Student: The target is lipoate--protein ligase from Nitrososphaerota.

Target sequence: MNSNQDEIITAATTTKLGKIIKIKLAYKQESQLIHSIRITGDFFVHPEETIEQLEQGLCGVKLEKEDLKNKIQLVLKNSEFFGFEIDSLVDVILGTKGDKNKI

Starting minibinder: SIFFEYYKRRLKELLEIAKKNGEVSENIAKEIEELLKKLGLENLAYRFRIVRAKGDKKEFIKLIKRIQRTVEDL

A model of the two together, with the target as the first chain:
Amino acid sequence: MNSNQDEIITAATTTKLGKIIKIKLAYKQESQLIHSIRITGDFFVHPEETIEQLEQGLCGVKLEKEDLKNKIQLVLKNSEFFGFEIDSLVDVILGTKGDKNKI
Amino acid sequence: SIFFEYYKRRLKELLEIAKKNGEVSENIAKEIEELLKKLGLENLAYRFRIVRAKGDKKEFIKLIKRIQRTVEDL
């Protein structure tokens, strides 16, 4: 049984990947697993529910480039999306760790 | 800036009307499109026009909620 707490760290960023993208991220500090994520900005996906499915699907995914890319590709596989590229979105999410708030 | 916050507030008002009614008049639609553009949300302005033209009320309301999420985070 693990005796350690895996504290949840919150972070947020606003970036422009040609257009505005905002990330609000909560992740577990030791495991580096996403606890929750909110992705908003000047983009769209169809079906419209897809972005919520992506946010939900990213929960529990490790904050590493390949893990993020694989999950994002899988969720978006049968969707239409515009306003970002998957590699850029991965980089923005990873970069969000550097913007964590002090407590 | 003052103009950004004004545009954001006005857009929030119009988006709520759009969500409640599932449609908007042509004048309100044009105002929503222009406000989206002024806030730097050009892709969403284009999508709004396209989805509105389809006439599918359910799809329109879903898009409005999506836009509202983004505007809340600006």

All structures and binding effects here are predictions from computer models, not measurements.

What happens with the binder swaps Arg47→Glu and Asp73→Glu?

Tutor: Predicted binding is weaker. Binder Asp73 forms salt bridges with target Lys24 and Arg38 and a hydrogen bond with Thr40; the longer glutamate trades these for a bridge to target Lys22. Binder Glu47 also brings negative charge near target Glu48. Either swap could hurt, and the starting design remains the incumbent, the best so far.

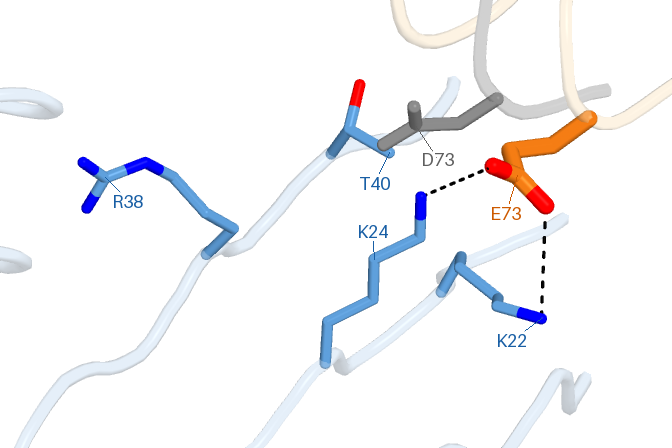
Asp73→Glu, with the old side chain gray, the new one orange, and target Lys22, Lys24, Arg38 and Thr40 blue. Throughout, dashed lines are the polar contacts of just the one model drawn; only those that persist from model to model count as bonds in the text.

Student: What about Leu39→Phe, Leu41→Asp and Leu44→Val?

Tutor: The modelled interaction gets much weaker, and the variant has no reliable placement on the target. Binder Leu41 and Leu44 originally rest against target Asp42, so aspartate may repel that residue while the shorter valine may fit it poorly.

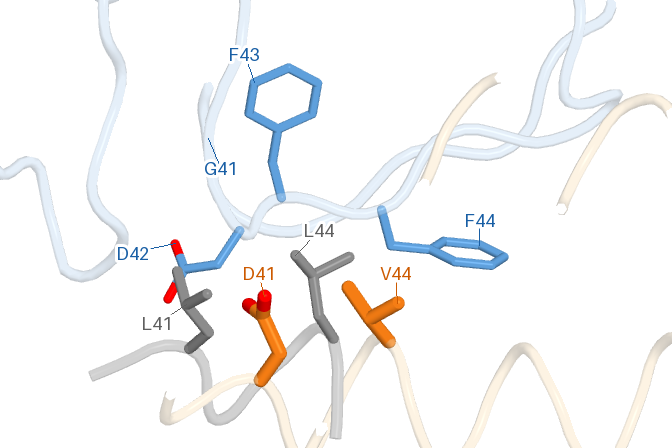
Leu44→Val and Leu41→Asp beside target Gly41 through Phe44.

Student: And Asn43→Glu, Leu44→His and Asp73→Tyr?

Tutor: Predicted binding is far weaker, with a complex too uncertain to interpret. Plausibly, glutamate is unwelcome where binder Asn43 hydrogen-bonds to target Asp42, and tyrosine cannot replace the salt bridges of binder Asp73.

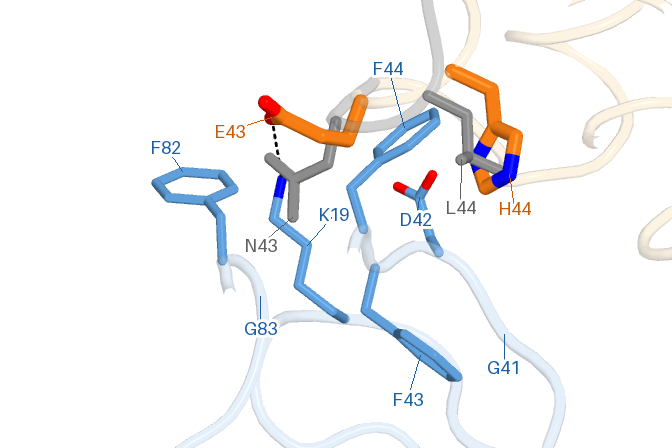
Asn43→Glu and Leu44→His near target Lys19, Asp42 and Phe82.

Student: How do Asn43→Leu and Glu59→Thr fare?

Tutor: The modelled interaction gets stronger, making this the incumbent. Early in helix 3, binder Leu43 gives up a side-chain hydrogen bond but still lies against target Lys19 and Asp42, keeping its backbone bond to the latter. In helix 4, Thr59 removes a negative charge near target Glu48. Reduced repulsion may help, though the two swaps cannot be judged separately.

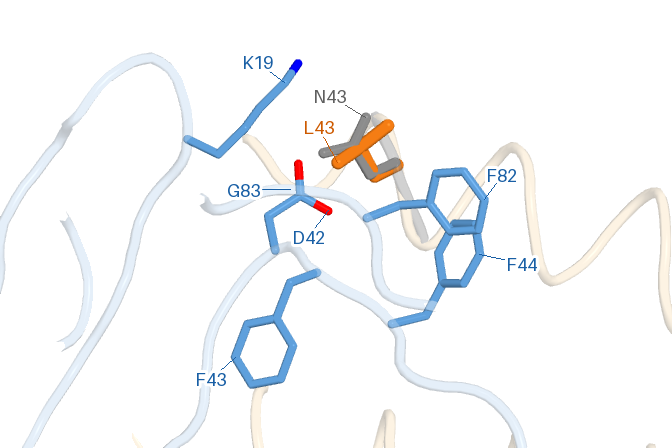
Asn43→Leu among target Lys19, Asp42, Phe44 and Phe82.

Student: On that background, what do Leu39→Val, Leu63→Pro and Asp73→Arg do?

Tutor: They make predicted binding much weaker. Binder Arg73 reaches target Glu55 but loses the bridges to Lys24 and Arg38, placing like charge beside the latter. Proline at binder position 63 largely loses leucine's contact with target Glu48 and may distort helix 4.

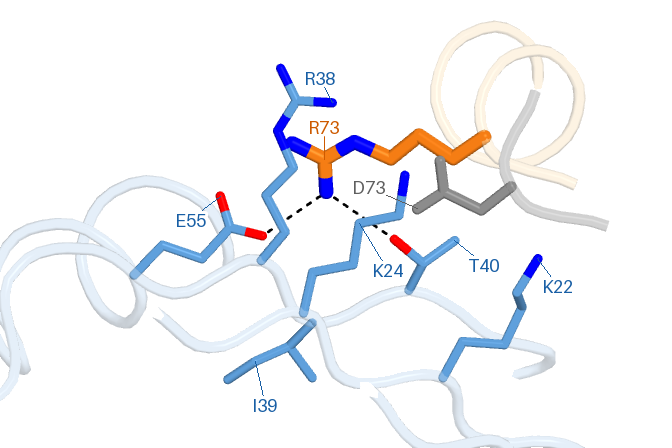
Asp73→Arg with target Lys24, Arg38, Thr40 and Glu55.

Student: What comes of Asn27→Asp, Arg47→Tyr and Asp73→Glu?

Tutor: A much weaker modelled interaction. Binder Tyr47 gains hydrogen bonds to target His46 and the Glu48 backbone, but sacrifices the incumbent's salt bridge to Glu48. Binder Glu73 holds target Lys24 while losing Arg38 and Thr40, which suggests that reach matters here as well as charge.

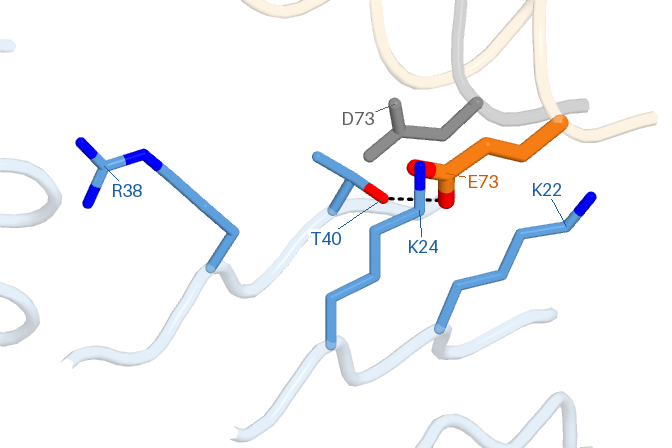
Asp73→Glu facing target Lys22, Lys24, Arg38 and Thr40.

Student: How about Leu63→Lys, Thr70→Ser and Leu74→Val?

Tutor: Predicted binding is far weaker. Yet binder Lys63 adds a salt bridge to target Glu48, Ser70 keeps threonine's hydrogen bond to the target Gly41 backbone, and Val74 loses only a glancing contact. The contacts do not explain the drop.

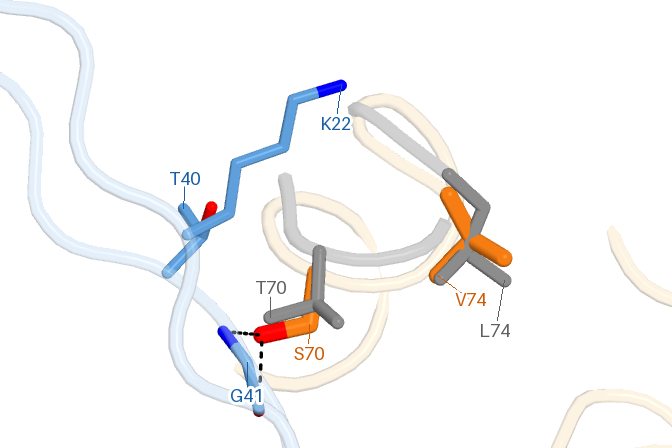
Thr70→Ser and Leu74→Val near target Lys22, Thr40 and Gly41.

Student: And Glu42→Ile, Leu44→His and Leu63→Pro?

Tutor: The modelled interaction gets much weaker. Binder Ile42 cannot keep glutamate's salt bridge to target Lys19, and proline may again disturb helix 4. New hydrogen bonds from binder His44 to the backbone of target Gly41 and Phe43 do not rescue the variant.

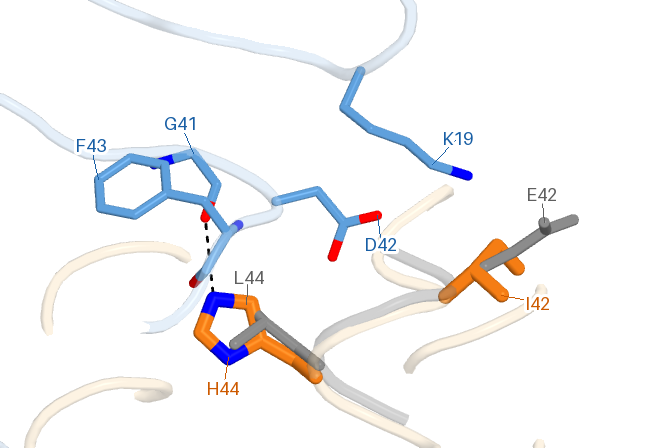
Leu44→His and Glu42→Ile with target Lys19, Gly41, Asp42 and Phe43.

Student: What follows from Leu41→Lys, Leu43→Met and Arg66→Met?

Tutor: Far weaker predicted binding. Both methionines settle against target Phe44, but binder position 66 loses its hydrogen bond to the target Glu48 backbone, and binder Glu42 loses its bridge to target Lys19. The added nonpolar contact may not repay those losses.

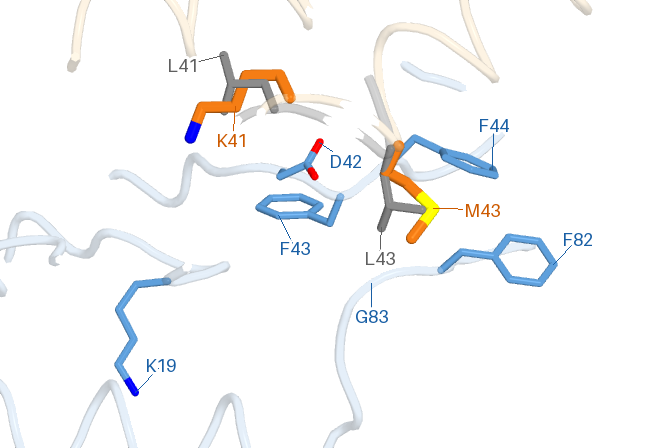
Leu43→Met and Leu41→Lys near target Lys19, Asp42, Phe44 and Phe82.

Student: What about Thr70→Ile, Glu72→Leu and Asp73→Ile?

Tutor: Predicted binding is much weaker, and no dependable bound arrangement emerges. Hydrocarbon side chains cannot reproduce binder Thr70's hydrogen bond to target Gly41 or binder Asp73's salt bridges, a likely cause.

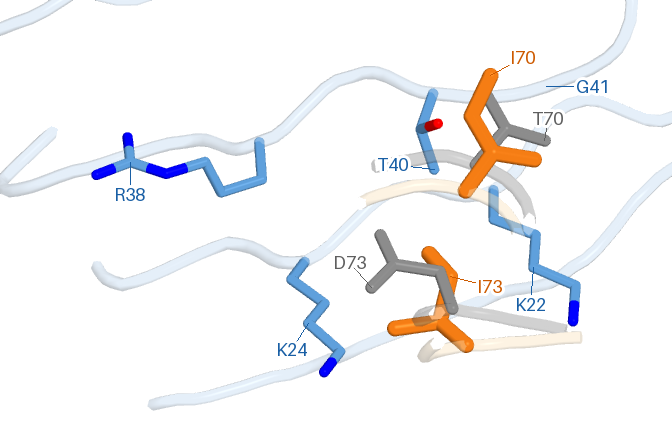
Asp73→Ile and Thr70→Ile beside target Lys24, Arg38, Thr40 and Gly41.

Student: And Arg69→His, Thr70→His and Asp73→Trp?

Tutor: Again the modelled interaction gets far weaker, leaving the binder's position uncertain. In the incumbent, binder Arg69 bridges to target Glu55, while Thr70 and Asp73 bond to the target strand running from Arg38 to Gly41. Three rings probably fit this polar network badly.

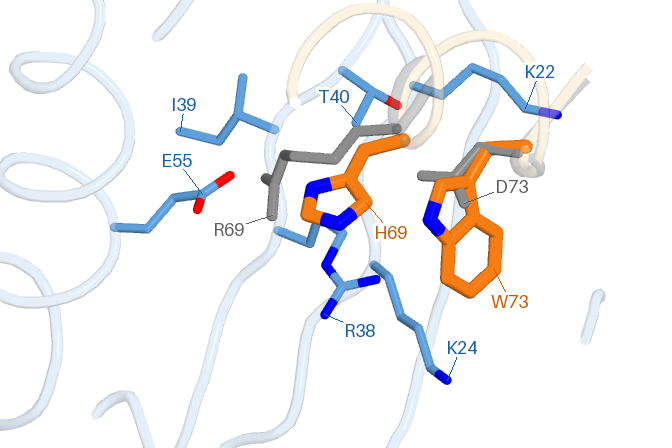
Asp73→Trp and Arg69→His with target Lys24, Arg38, Thr40 and Glu55.

Student: How does the variant with Asp73→Asn and Leu74→Phe do?

Tutor: Its predicted binding is much weaker. Binder Asn73 hydrogen-bonds to target Lys24 and Thr40 but, being neutral, forms no salt bridges. Binder Phe74 adds contact with target Ile20 and Lys22, so the missing charge is the likelier culprit.

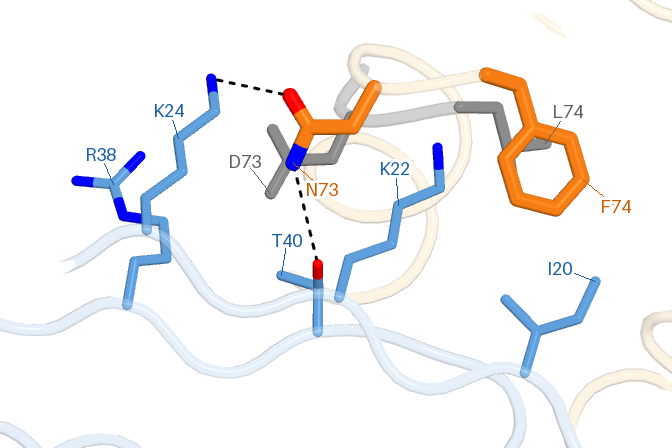
Asp73→Asn and Leu74→Phe near target Ile20, Lys22, Lys24 and Arg38.

Student: What do Glu72→Tyr and Leu74→Gln change?

Tutor: The modelled interaction becomes far weaker. The old side chains only graze target Arg38 and Lys22, and the new ones make no lasting contact. Binder Arg69 and Asp73 each lose a contact with target Arg38, hinting at an indirect effect.

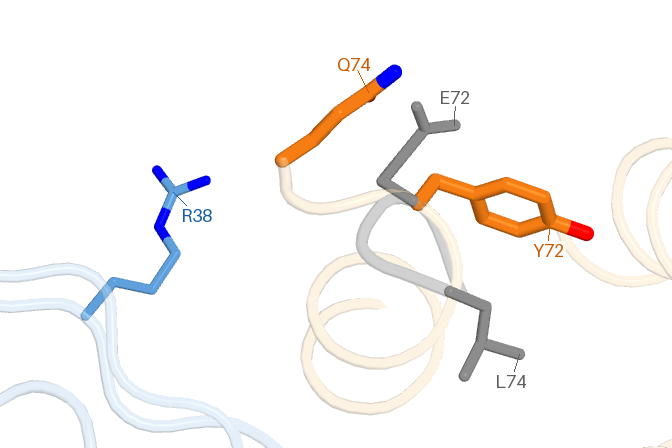
Leu74→Gln and Glu72→Tyr near target Arg38, with the old binder laid onto the new pose.

Student: And Leu43→Tyr, Leu63→Met and Leu74→Val?

Tutor: Predicted binding is much weaker. Binder Met63 mostly loses touch with target Glu48, but Tyr43 adds target Gly83 to its contacts and Val74 rests on target Lys22. These modest shifts leave the size of the loss unexplained.

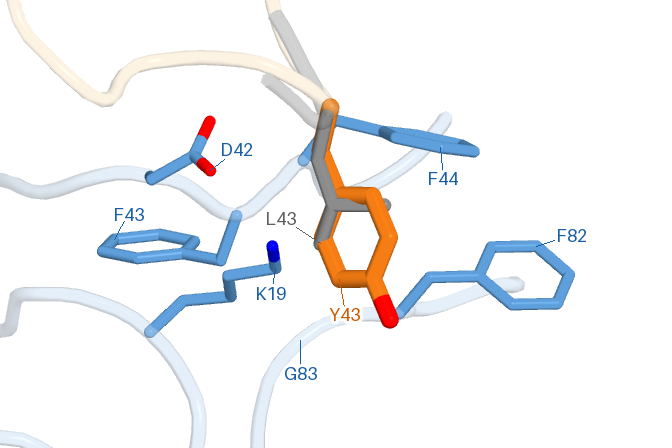
Leu43→Tyr beside target Lys19, Asp42 and Gly83.

Student: What happens with Leu41→Met, Arg66→Thr and Leu74→Phe?

Tutor: Predicted binding is essentially unchanged, so the incumbent stays. Binder Met41 still leans on target Asp42. Binder Thr66 loses the bond to the target Glu48 backbone, perhaps offset by gains such as Phe74 meeting target Ile20 and Lys22. Tolerance of phenylalanine here adds to the suspicion against Asp73→Asn earlier.

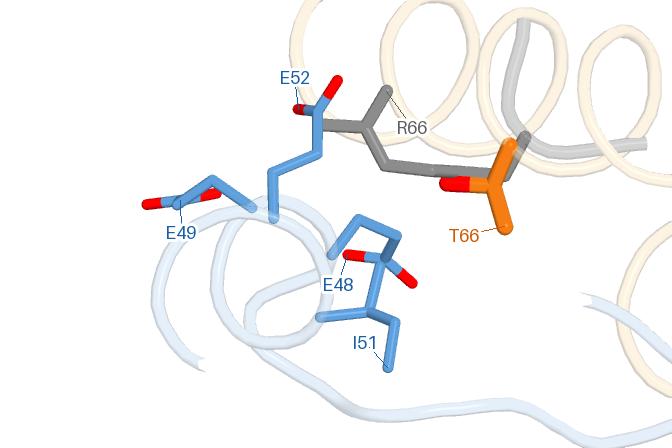
Arg66→Thr with target Glu48, Glu49, Ile51 and Glu52.

Student: How about Gly40→Pro and Glu72→Ile?

Tutor: The modelled interaction gets much weaker, with no trustworthy docking. Both original residues only brush the target. Proline might reshape the binder loop leading to target Asp42, or losing an acid near target Arg38 might matter.

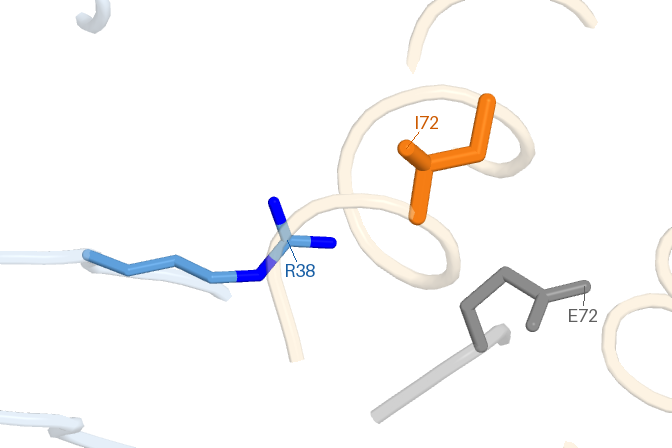
Glu72→Ile near target Arg38, with the variant laid onto the earlier design's pose.

Student: What about the binder's Lys19→Arg, Phe48→Tyr and Lys62→Gly?

Tutor: Predicted binding is stronger, and this variant becomes the incumbent. Binder positions 19 and 48 make no persistent target contact before or after, while glycine removes Lys62's salt bridge to target Glu49. The contacts offer no clear reason for the gain.

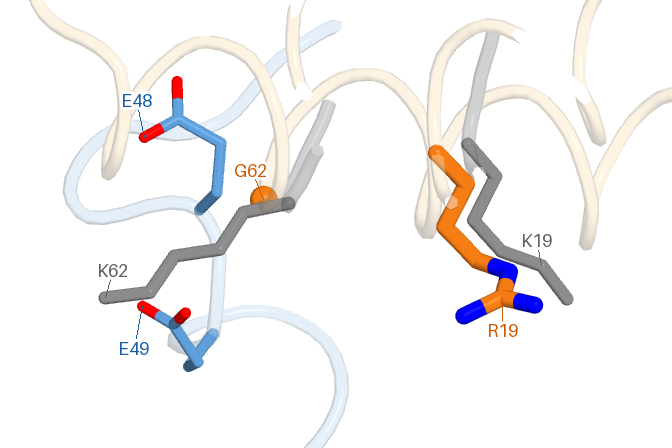
Lys62→Gly and Lys19→Arg, shown with target Glu48 and Glu49.

Student: And Asn27→Gly, Lys58→Arg and Arg66→Asn?

Tutor: The modelled interaction gets stronger, so all three are kept. In the incumbent, binder Arg66 bridges to target Glu52; the shorter asparagine instead hydrogen-bonds to the target Glu48 backbone. Binder Arg69 also gains a bond to the target Ile39 backbone. Helix 4 may sit better, although the other two swaps could contribute without touching the target.

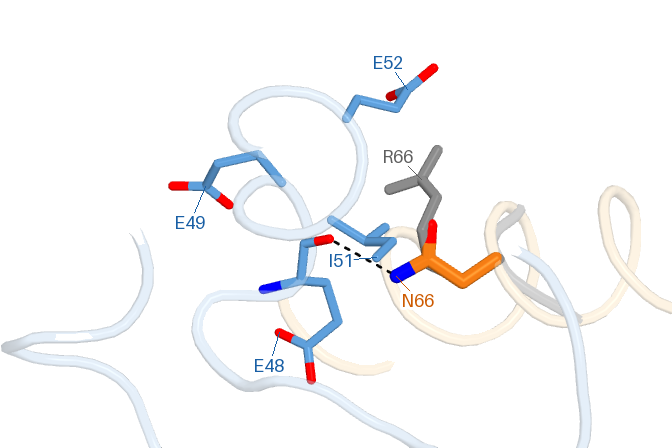
Arg66→Asn with target Glu48, Glu49, Ile51 and Glu52.

Student: Which design is best overall?

Tutor: That one, with far stronger predicted binding than the start. It carries Lys19→Arg, Asn27→Gly, Asn43→Leu, Phe48→Tyr, Lys58→Arg, Glu59→Thr, Lys62→Gly and Arg66→Asn.

Final sequence: SIFFEYYKRRLKELLEIARKNGEVSEGIAKEIEELLKKLGLELLAYRYRIVRAKGDKRTFIGLIKNIQRTVEDL

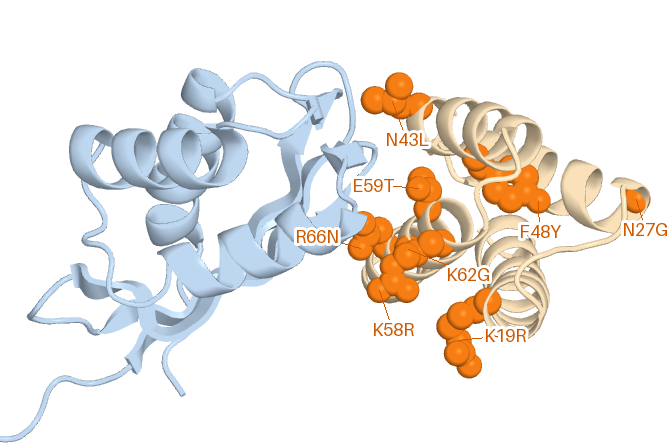
The whole final complex, with the target pale blue, the binder pale orange and side chains that differ from the start as orange spheres.

Student: What does this target want from a binder?

Tutor: The predictions favor two anchors, though the swaps come in groups, so individual preferences are inferred. One is the polar face of binder helix 4. It offers the short, negative Asp73 to target Lys24, Arg38 and Thr40, and the positive Arg69 to target Glu52 and Glu55. Binder Thr70 and Asn66 supply small hydrogen-bonding side chains for the target backbone.

The other is binder residues 41 to 44, which hold target Asp42 through backbone hydrogen bonds and leucines at 41, 43 and 44. Binder Glu42 pairs with target Lys19, and nearby binder Arg47 meets target Phe44 and Glu48.

The predictions argue against replacing binder Asp73, even with glutamate or asparagine, against adding acids near target Asp42 or Glu48, and against proline in helix 4 or the loop before helix 3. They also favor keeping binder Leu63 and Glu72: their contacts look minor, yet every variant that changes either has much weaker predicted binding.